# Fitting an antibody to a Nocardia NTF2 family protein

The target is a nuclear transport factor 2 (NTF2) family protein from Nocardia, possibly a single domain of it: MRTISPVLTAWRTGGTDALAATVADSVVFSSPVTDYRGREAALHILATIGEVIEDPTLIEQQKSETTTFSRFVASLGGEELHGILHEERDPTGRLVHITLFLRPFAVLRTAIAAMRTRLERSLPPARPE

The starting binder is an antibody Fv: VH: QVQLQESGPGLVKPSETLSLTCTVSGFKVDDHILHWVRQAPGKGLEWLGVIYGRRTTYYNTPFTSRLTISVDTSKNQFSLKLSSVTAADTAVYYCAREKRDAFLHWGQGTLVTVSS VL: EIVLTQSPDFQSVTPKEKVTITCRASQSVDYYLHWYQQKPDQSPKLLIKHISTLESGIPSRFSGSGSGTDFTLTINSLEAEDAATYYCQQALGVLRTFGQGTKLEIK

The predicted pose of the binder on its target:
């Protein structure tokens, strides 16, 4: 069964198994900060984002055969955070490119700091950049 | 322990504004997604609206012109105001807390009667 | 607006019976379908989230199934305390709707 957004669903339900089954080995995740290439890196960063943002909820969605744009609202420490997920699929239905847009900037800065803290605790010696 | 408790007047006159408060404990109002739901006597559940954090609200379509949901972080409360009420607004009003898009915690509900 | 239609509106049932309640959505709600139980003079109680996941403390005689637009709540061996009204709810986005409810009485 195809979900409305595999990334958004993983964040909302707390389960990453369905997302992991959906992404291609060659997936690229484009965060508001930088790109993460490959299945392992992309999934790790996406899961960590799901720990930082709270209760992301779909507002509206636009679909084509291979792409989905999902606008959502979430919270971070009591502040509103708004985002768009762009999810692009290959012909087999696997996610090959995921882009996250977030606003407003003040809340995004808080989110980046929270991500940095969590990644420093959970990453090997070198940070992704 | 998570708890929600609705409070407000049990009787409101037609054309006036219905005003309710939900007092919460065990969590902070501005860190969660909070809903109002009502149930007319003998009828089903009707979702009214939601507030995210401090200010972002979404209302059920019939109520967009009459409904205001707001948060008071200093009192750890959130509130409902419904203007221009009629007898059709007589209902038990519930506040509820969303967890992973389901309403996990509910208040006990408070009956509001709209009558002359 | 996503309309949820439950069937039946009312059912009188015998203990130990298998009971099936259906919920049909006017458009796909994906995984975002929940079930609530409401006993007389009580607040609703979450039973099942995301079609089939039982909430903690809910007896295993309750189960949920379905996909897309057609969903089912099943009580495999009805107990007397299951007399209540049951509601489905869609949570596809920020706007929520409930089904009209299904009332179960024990006979």
């Amino acid at each position: 069964m195809r979900t409305i957004s595999p990334v958004l669903t993983a964040w909302r339900t707390g389960g990453t198994d369905a997302l992991a089954a959906t992404v291609a080995d060659s997936v690229v995740f484009s965060s508001p900060v930088t790109d993460y290439r490959g299945r392992e890196a992309a999934l790790h960063i996406l899961a960590t984002i799901g720990e930082v943002i709270e209760d992301p909820t779909l507002i509206e969605q636009q679909k084509s055969e291979t792409t989905t744009f999902s606008r959502f609202v979430a919270s971070l420490g009591g502040e509103e955070l708004h985002g768009i997920l762009h999810e692009e699929r290959d012909p087999t239905g696997r996610l090959v490119h995921i882009t996250l847009f977030l606003r407003p900037f003040a809340v995004l800065r808080t989110a980046i700091a929270a991500m940095r803290t969590r990644l420093e605790r959970s990453l090997p010696p070198a940070r992704p950049e | 322990q998570v708890q929600l408790q609705e409070s407000g007047p049990g009787l409101v006159k037609p054309s006036e504004t219905l005003s309710l408060t939900c007092t919460v404990s065990g969590f902070k109002v501005d860190d969660h997604i909070l809903h109002w739901v009502r149930q007319a006597p003998g009828k089903g559940l009707e979702w009214l609206g939601v507030i995210y954090g401090r200010r972002t609200t979404y209302y059920n379509t019939p109520f967009t012109s009459r409904l205001t949901i707001s948060v008071d972080t200093s009192k750890n409360q959130f509130s409902l105001k419904l203007s221009s009420v009629t007898a059709a607004d007589t209902a038990v009003y519930y506040c509820a807390r969303e967890k992973r898009d389901a309403f996990l915690h509910w208040g006990q509900g408070t009956l509001v009667t709209v009558s002359s | 607006e996503i309309v949820l239609t439950q069937s039946p509106d009312f059912q009188s049932v015998t203990p130990k019976e298998k009971v099936t309640i259906t919920c049909r959505a006017s458009q796909s709600v994906d995984y975002y379908l929940h079930w609530y139980q409401q006993k007389p003079d009580q607040s609703p109680k979450l039973l099942i989230k995301h079609i089939s996941t039982l909430e903690s403390g809910i007896p295993s005689r309750f189960s949920g199934s379905g996909s897309g637009t057609d969903f089912t709540l099943t009580i495999n061996s009805l107990e007397a305390e299951d007399a209540a009204t049951y509601y489905c709810q869609q949570a596809l986005g920020v706007l929520r709707t409930f089904g009209q409810g299904t009332k179960l009485e024990i006979k």

The site spans a target helix carrying T9, W11, R12 and T13, strands bearing T57, I59, V73, E79 and E80, and loops containing E54, D55 and G78. Antibody residues are marked VH or VL and numbered sequentially along each chain.

All structures and outcomes here are computed, with none measured in an experiment. Each candidate is compared with the parent sequence, meaning the best design so far.

## Around the heavy and light chain loops

Problem: Candidate 1 replaces an aromatic ring in CDR-H2 with a branched aliphatic side chain. What does VH Y58I do?

Solution: Predicted binding is weaker. Neither the starting design nor this candidate can be placed reliably on the target, so contacts cannot explain the difference.

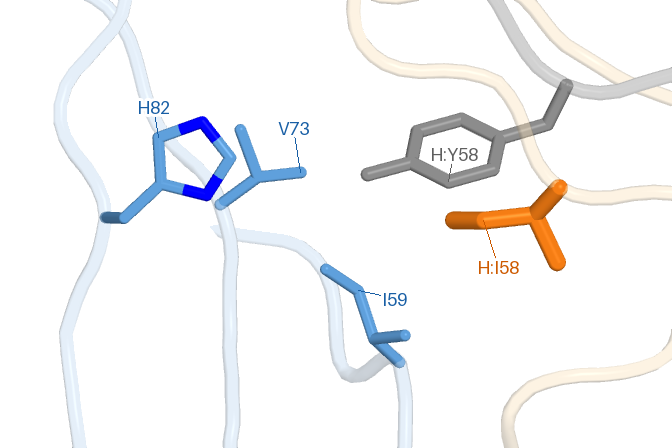
VH Y58I near target I59, V73 and H82, with the old side chain gray, the new one orange and target residues blue. Here and below, any dashes link polar atoms that lie close in one sampled model; a bond that most other predictions lack is treated as absent in the text.

Problem: Candidate 2 removes an acid from CDR-H1 and adds a base to CDR-L1. How does VH D31Y + VL Y31K fare?

Solution: The calculation disfavors the pair. The binding geometry stays uncertain, and neither substitution can be blamed individually.

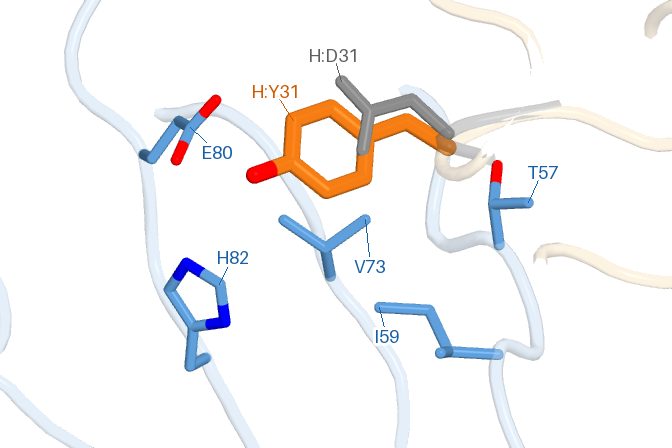
VH D31Y with target T57, I59, V73, E80 and H82, the old binder laid onto the new pose.

Problem: What if VH D101E lengthens an acidic side chain in CDR-H3?

Solution: Computed binding goes down. The charge is unchanged, so reach or flexibility may matter, but there is no dependable structure to check.

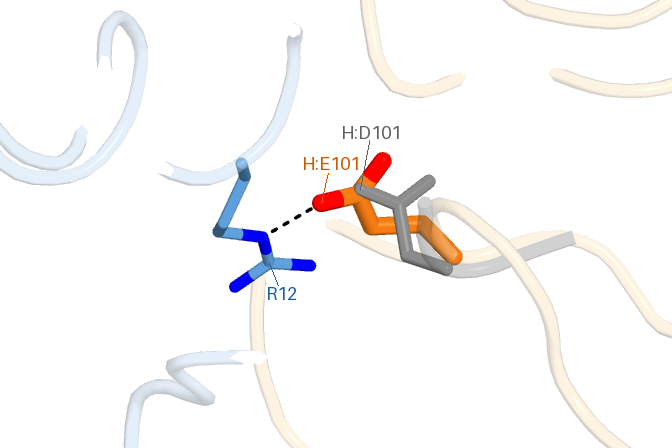
VH D101E beside target R12.

Problem: How does CDR-H2 respond when VH G53Y puts a large ring where there was no side chain?

Solution: The substitution is predicted to destabilize the complex. Glycine permits unusual backbone shapes, though with the placement unresolved, that explanation is a guess.

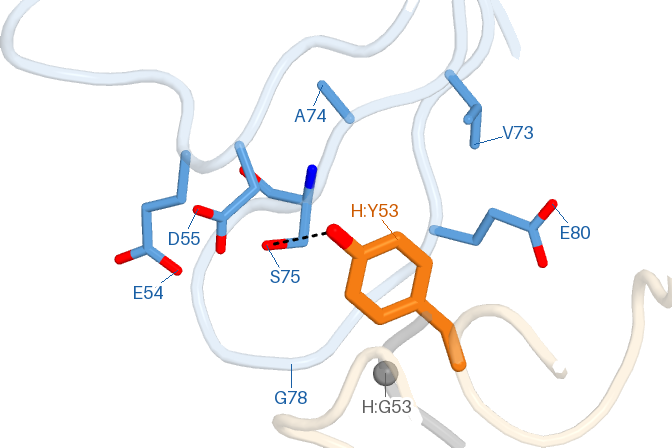
VH G53Y among target E54, D55, V73, A74, S75, G78 and E80.

Problem: Next door, VH Y52T exchanges a ring for a small polar group. Which way does binding move?

Solution: The predicted effect is negative. Lost aromatic surface could be responsible, but neither version provides trustworthy contacts.

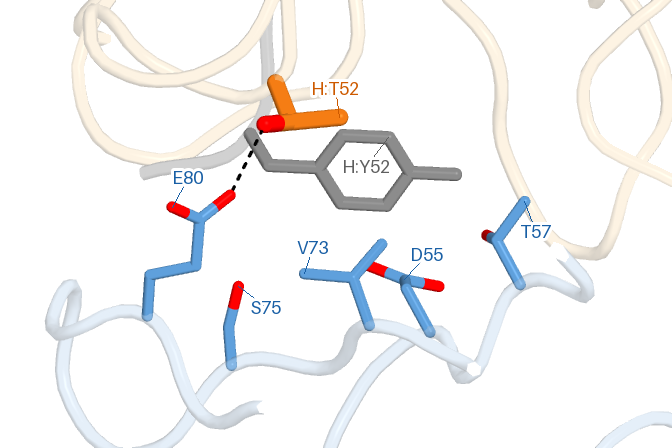
VH Y52T with target D55, T57, V73, S75 and E80.

Problem: VH D101N keeps aspartate's size and removes its charge. What follows?

Solution: Predicted binding is weaker, again without a settled pose. Since glutamate also falls short, this position may prefer a side chain that is both short and acidic.

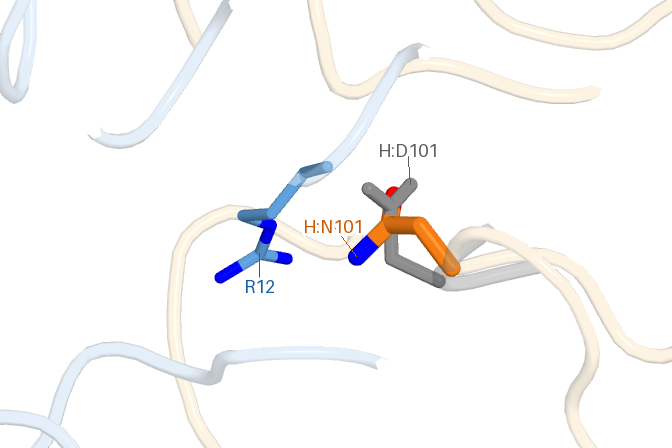
VH D101N beside target R12.

Problem: What happens when VL D30S trades a CDR-L1 acid for a small hydroxyl group?

Solution: Computed binding drops, for reasons the uncertain geometry cannot reveal. The starting design remains the parent sequence.

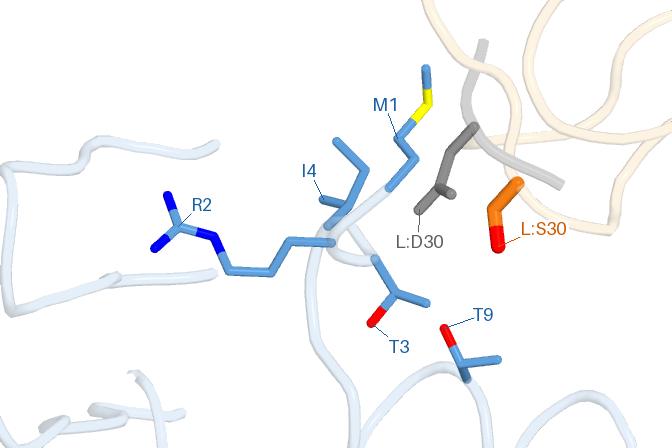
VL D30S near target M1, R2, T3, I4 and T9.

## The target helix and the glycine loop

Problem: Candidate 8 removes a single hydroxyl from CDR-L1. What is the effect of VL Y32F?

Solution: Predicted binding is far stronger, and this becomes the parent sequence. The antibody now takes a well-defined position, with VL F32 resting against target R12. Phenylalanine may suit the arginine's hydrocarbon stem without having to accommodate a hydroxyl, although the tyrosine has no reliable contacts for comparison.

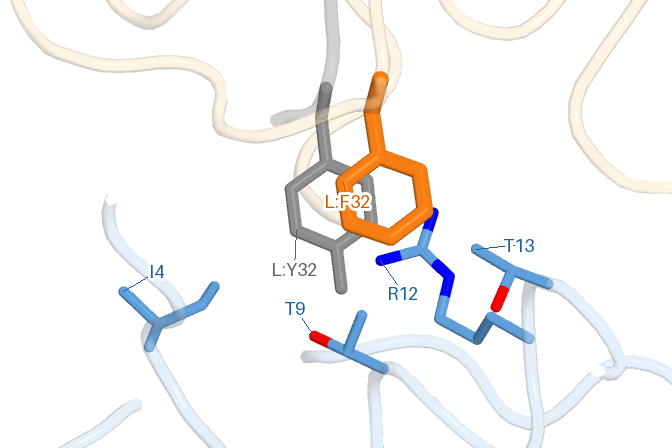
VL Y32F with target I4, T9, R12 and T13.

Problem: Does it matter if VH D31H replaces a CDR-H1 acid with an imidazole ring?

Solution: Computed binding is about the same, so the parent sequence stays. Aspartate only grazes target G77 and G78, while histidine lies against G78. Closer contact with this loop brings no evident reward.

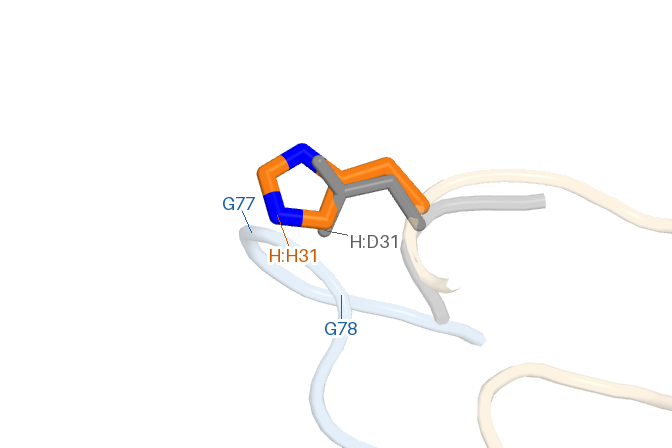
VH D31H beside target G77 and G78.

Problem: VH R100Y swaps a long, basic CDR-H3 side chain for an aromatic one. How does the complex respond?

Solution: The change is predicted to destabilize it greatly. Arginine hydrogen bonds to the backbone of target T13, and with tyrosine the antibody loses its defined placement. A stiffer, neutral ring probably cannot reproduce arginine's reach and hydrogen bonding.

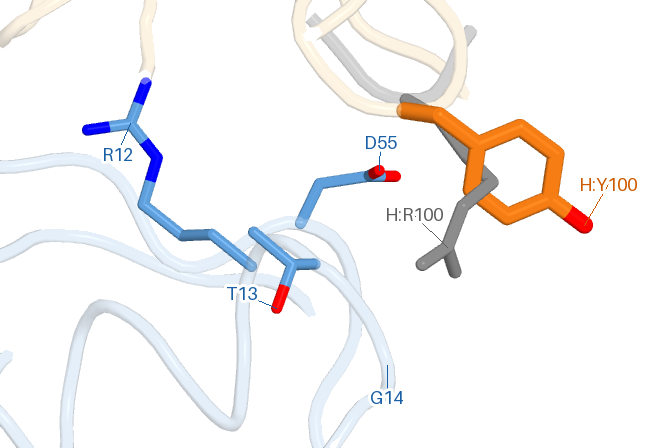
VH R100Y with target R12, T13, G14 and D55.

## The target strands and neighboring loops

Problem: What does VH Y52F do by keeping the CDR-H2 ring and dropping its hydroxyl?

Solution: The calculation favors it, and it joins the parent sequence. Tyrosine hydrogen bonds to target T57 and leans on V73, whereas phenylalanine packs against both. The hydrogen bond may not repay the cost of taking a hydroxyl out of water. Read alongside VH Y52T, this suggests the ring is the useful part.

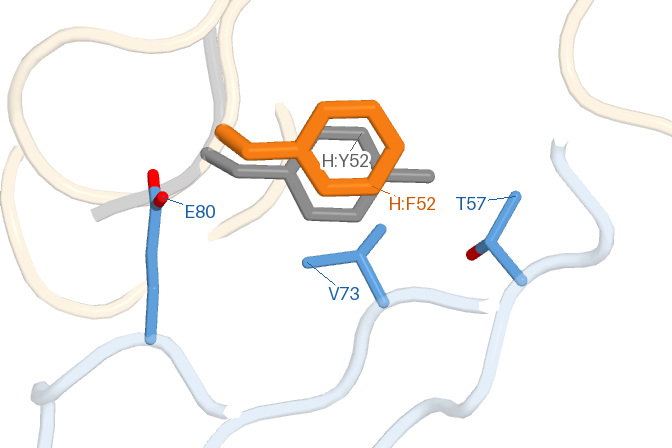
VH Y52F with target T57, V73 and E80.

Problem: Candidate 12 trims a hydrophobic side chain in CDR-H1. Where does VH I33A lead?

Solution: Computed binding goes up, and the substitution is carried forward. Both residues sit against target D55, but alanine adds a hydrogen bond to it through its own backbone, perhaps because the smaller side chain allows a closer approach.

Other contacts shift too. VH D30 meets target G78, VH D31 hydrogen bonds to that glycine's backbone, and the VH R54 backbone bonds to target E80. Meanwhile, VL D30 loses a hydrogen bond to target T9, and VL F32 leaves target T13.

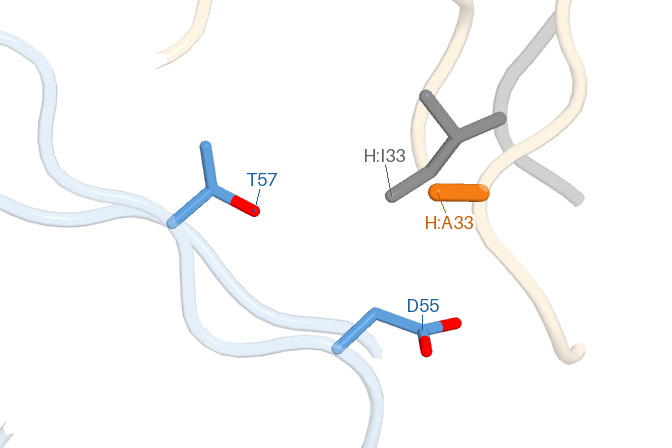
VH I33A beside target D55 and T57.

Problem: What happens when VH R54G removes a basic side chain from CDR-H2?

Solution: The predicted effect is negative. Arginine forms a salt bridge with target E79 and bonds through its backbone to E80, while glycine holds no lasting contact. VH R55 settles against target E80, apparently too little to replace the charge pairing.

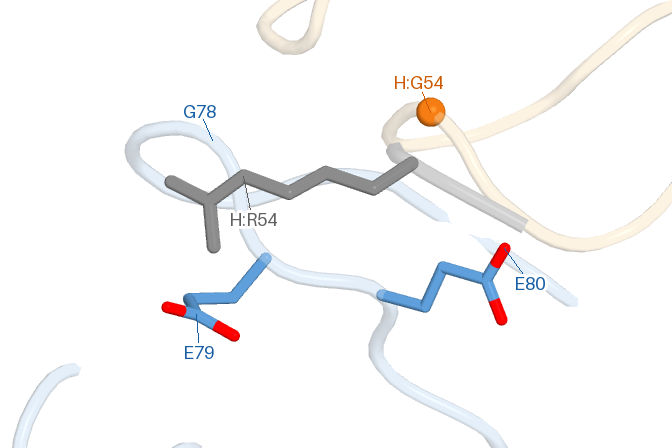
VH R54G near target G78, E79 and E80.

Problem: Candidate 14 removes a charge from each of CDR-H1 and CDR-H2. How does VH D30G + VH R55N compare?

Solution: The pair is predicted to stabilize the complex, and both enter the parent sequence. VH D30 packs against target G78, whereas glycine merely brushes S75, G78 and E79. VH position 55 hardly reaches target E80 either way. VH F52 gains contact with target A74, so the loops may seat more comfortably, but neither substitution can take the credit alone.

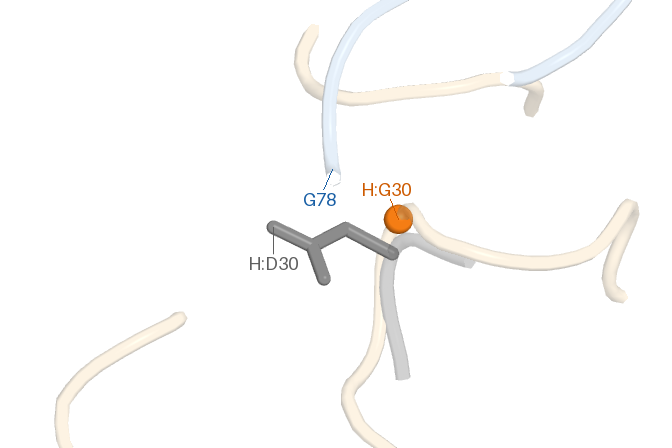
VH D30G beside target G78.

Problem: VH F52N puts a small amide in place of the ring. What is the result?

Solution: Predicted binding is far weaker. Phenylalanine covers target T57, V73 and A74, while the asparagine candidate has no reliable pose. As with threonine, a small polar residue seems poorly matched to this largely nonpolar patch.

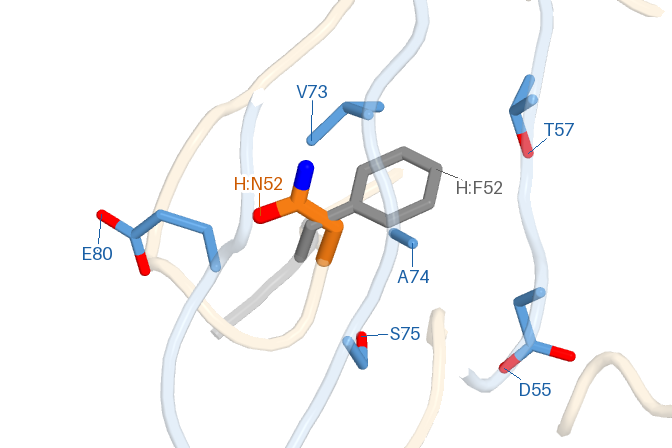
VH F52N with target D55, T57, V73, A74, S75 and E80, the variant laid onto the earlier design's pose.

Problem: Candidate 16 enlarges two CDR-H1 side chains. What comes of VH D31Y + VH A33K?

Solution: The calculation strongly disfavors it. Tyrosine lies against target G77 and G78, giving up aspartate's hydrogen bond to the G78 backbone. Lysine still touches target D55, but replaces alanine's backbone hydrogen bond with bonds to the D55 backbone and T57.

VL D30 and VL F32 regain target T9 and T13, respectively. However, VH H32 loses target E54, VH F52 loses target A74, and the VH R54 salt bridge to target E79 breaks. This partly reverses the shift seen with VH I33A, suggesting that bulk tilts the antibody, though the two substitutions' effects cannot be separated.

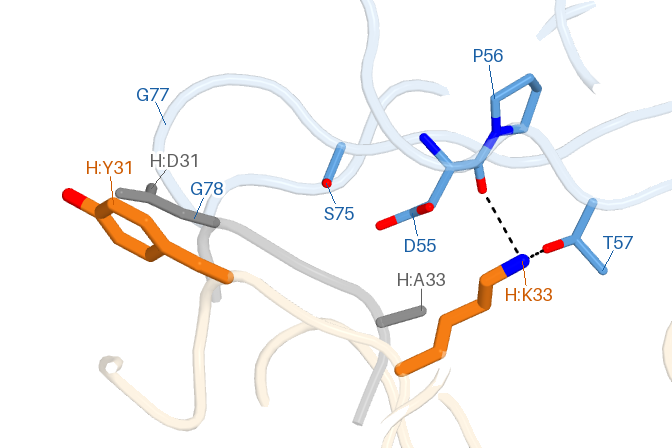
VH D31Y + VH A33K among target D55, P56, T57, S75, G77 and G78.

## CDR-L3 at the target helix

Problem: What does adding a hydroxyl to CDR-L3 with VL A91S do?

Solution: Predicted binding is essentially unchanged, and alanine stays. Both residues hydrogen bond to target R12 through their backbone, which probably explains the tolerance.

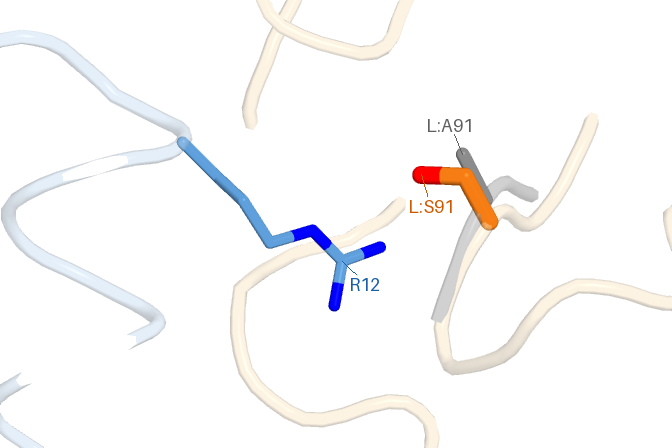
VL A91S beside target R12.

## The whole interface

Candidate 14 is the best overall, with far stronger predicted binding than the start. It carries VH D30G + VH I33A + VH Y52F + VH R55N + VL Y32F.

Its sequence is: VH: QVQLQESGPGLVKPSETLSLTCTVSGFKVGDHALHWVRQAPGKGLEWLGVIFGRNTTYYNTPFTSRLTISVDTSKNQFSLKLSSVTAADTAVYYCAREKRDAFLHWGQGTLVTVSS VL: EIVLTQSPDFQSVTPKEKVTITCRASQSVDYFLHWYQQKPDQSPKLLIKHISTLESGIPSRFSGSGSGTDFTLTINSLEAEDAATYYCQQALGVLRTFGQGTKLEIK

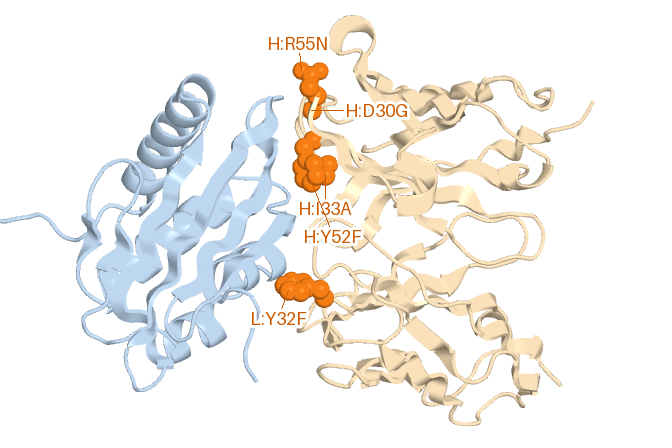
The final complex, with the target pale blue, the binder pale orange and side chains that differ from the start as orange spheres.

At the target helix, the predictions favor surrounding R12. Phenylalanine at VL 32 packs against it and T9, a short acid at VH 101 forms a salt bridge with it, and the backbones of VL A91 and L92 supply hydrogen bonds. Arginine is preferred at VH 100, which reaches the backbone of target W11 in the final model.

Across the strands, they favor phenylalanine at VH 52 over target T57, V73 and A74, tyrosine at VH 58 against target I59, and arginine at VH 54 opposite target E79. Small residues suit VH 33, beside target D55, and VH 53. VH T56 and VL V94 also contact the strands, but their preferences are untested.

The calculations argue against hydroxyls on the rings at VL 32 and VH 52, small polar residues at VH 52, and enlarging VH 31 and 33 together. They also favor keeping the charged side chains at VH 54, 100 and 101 and at VL 30.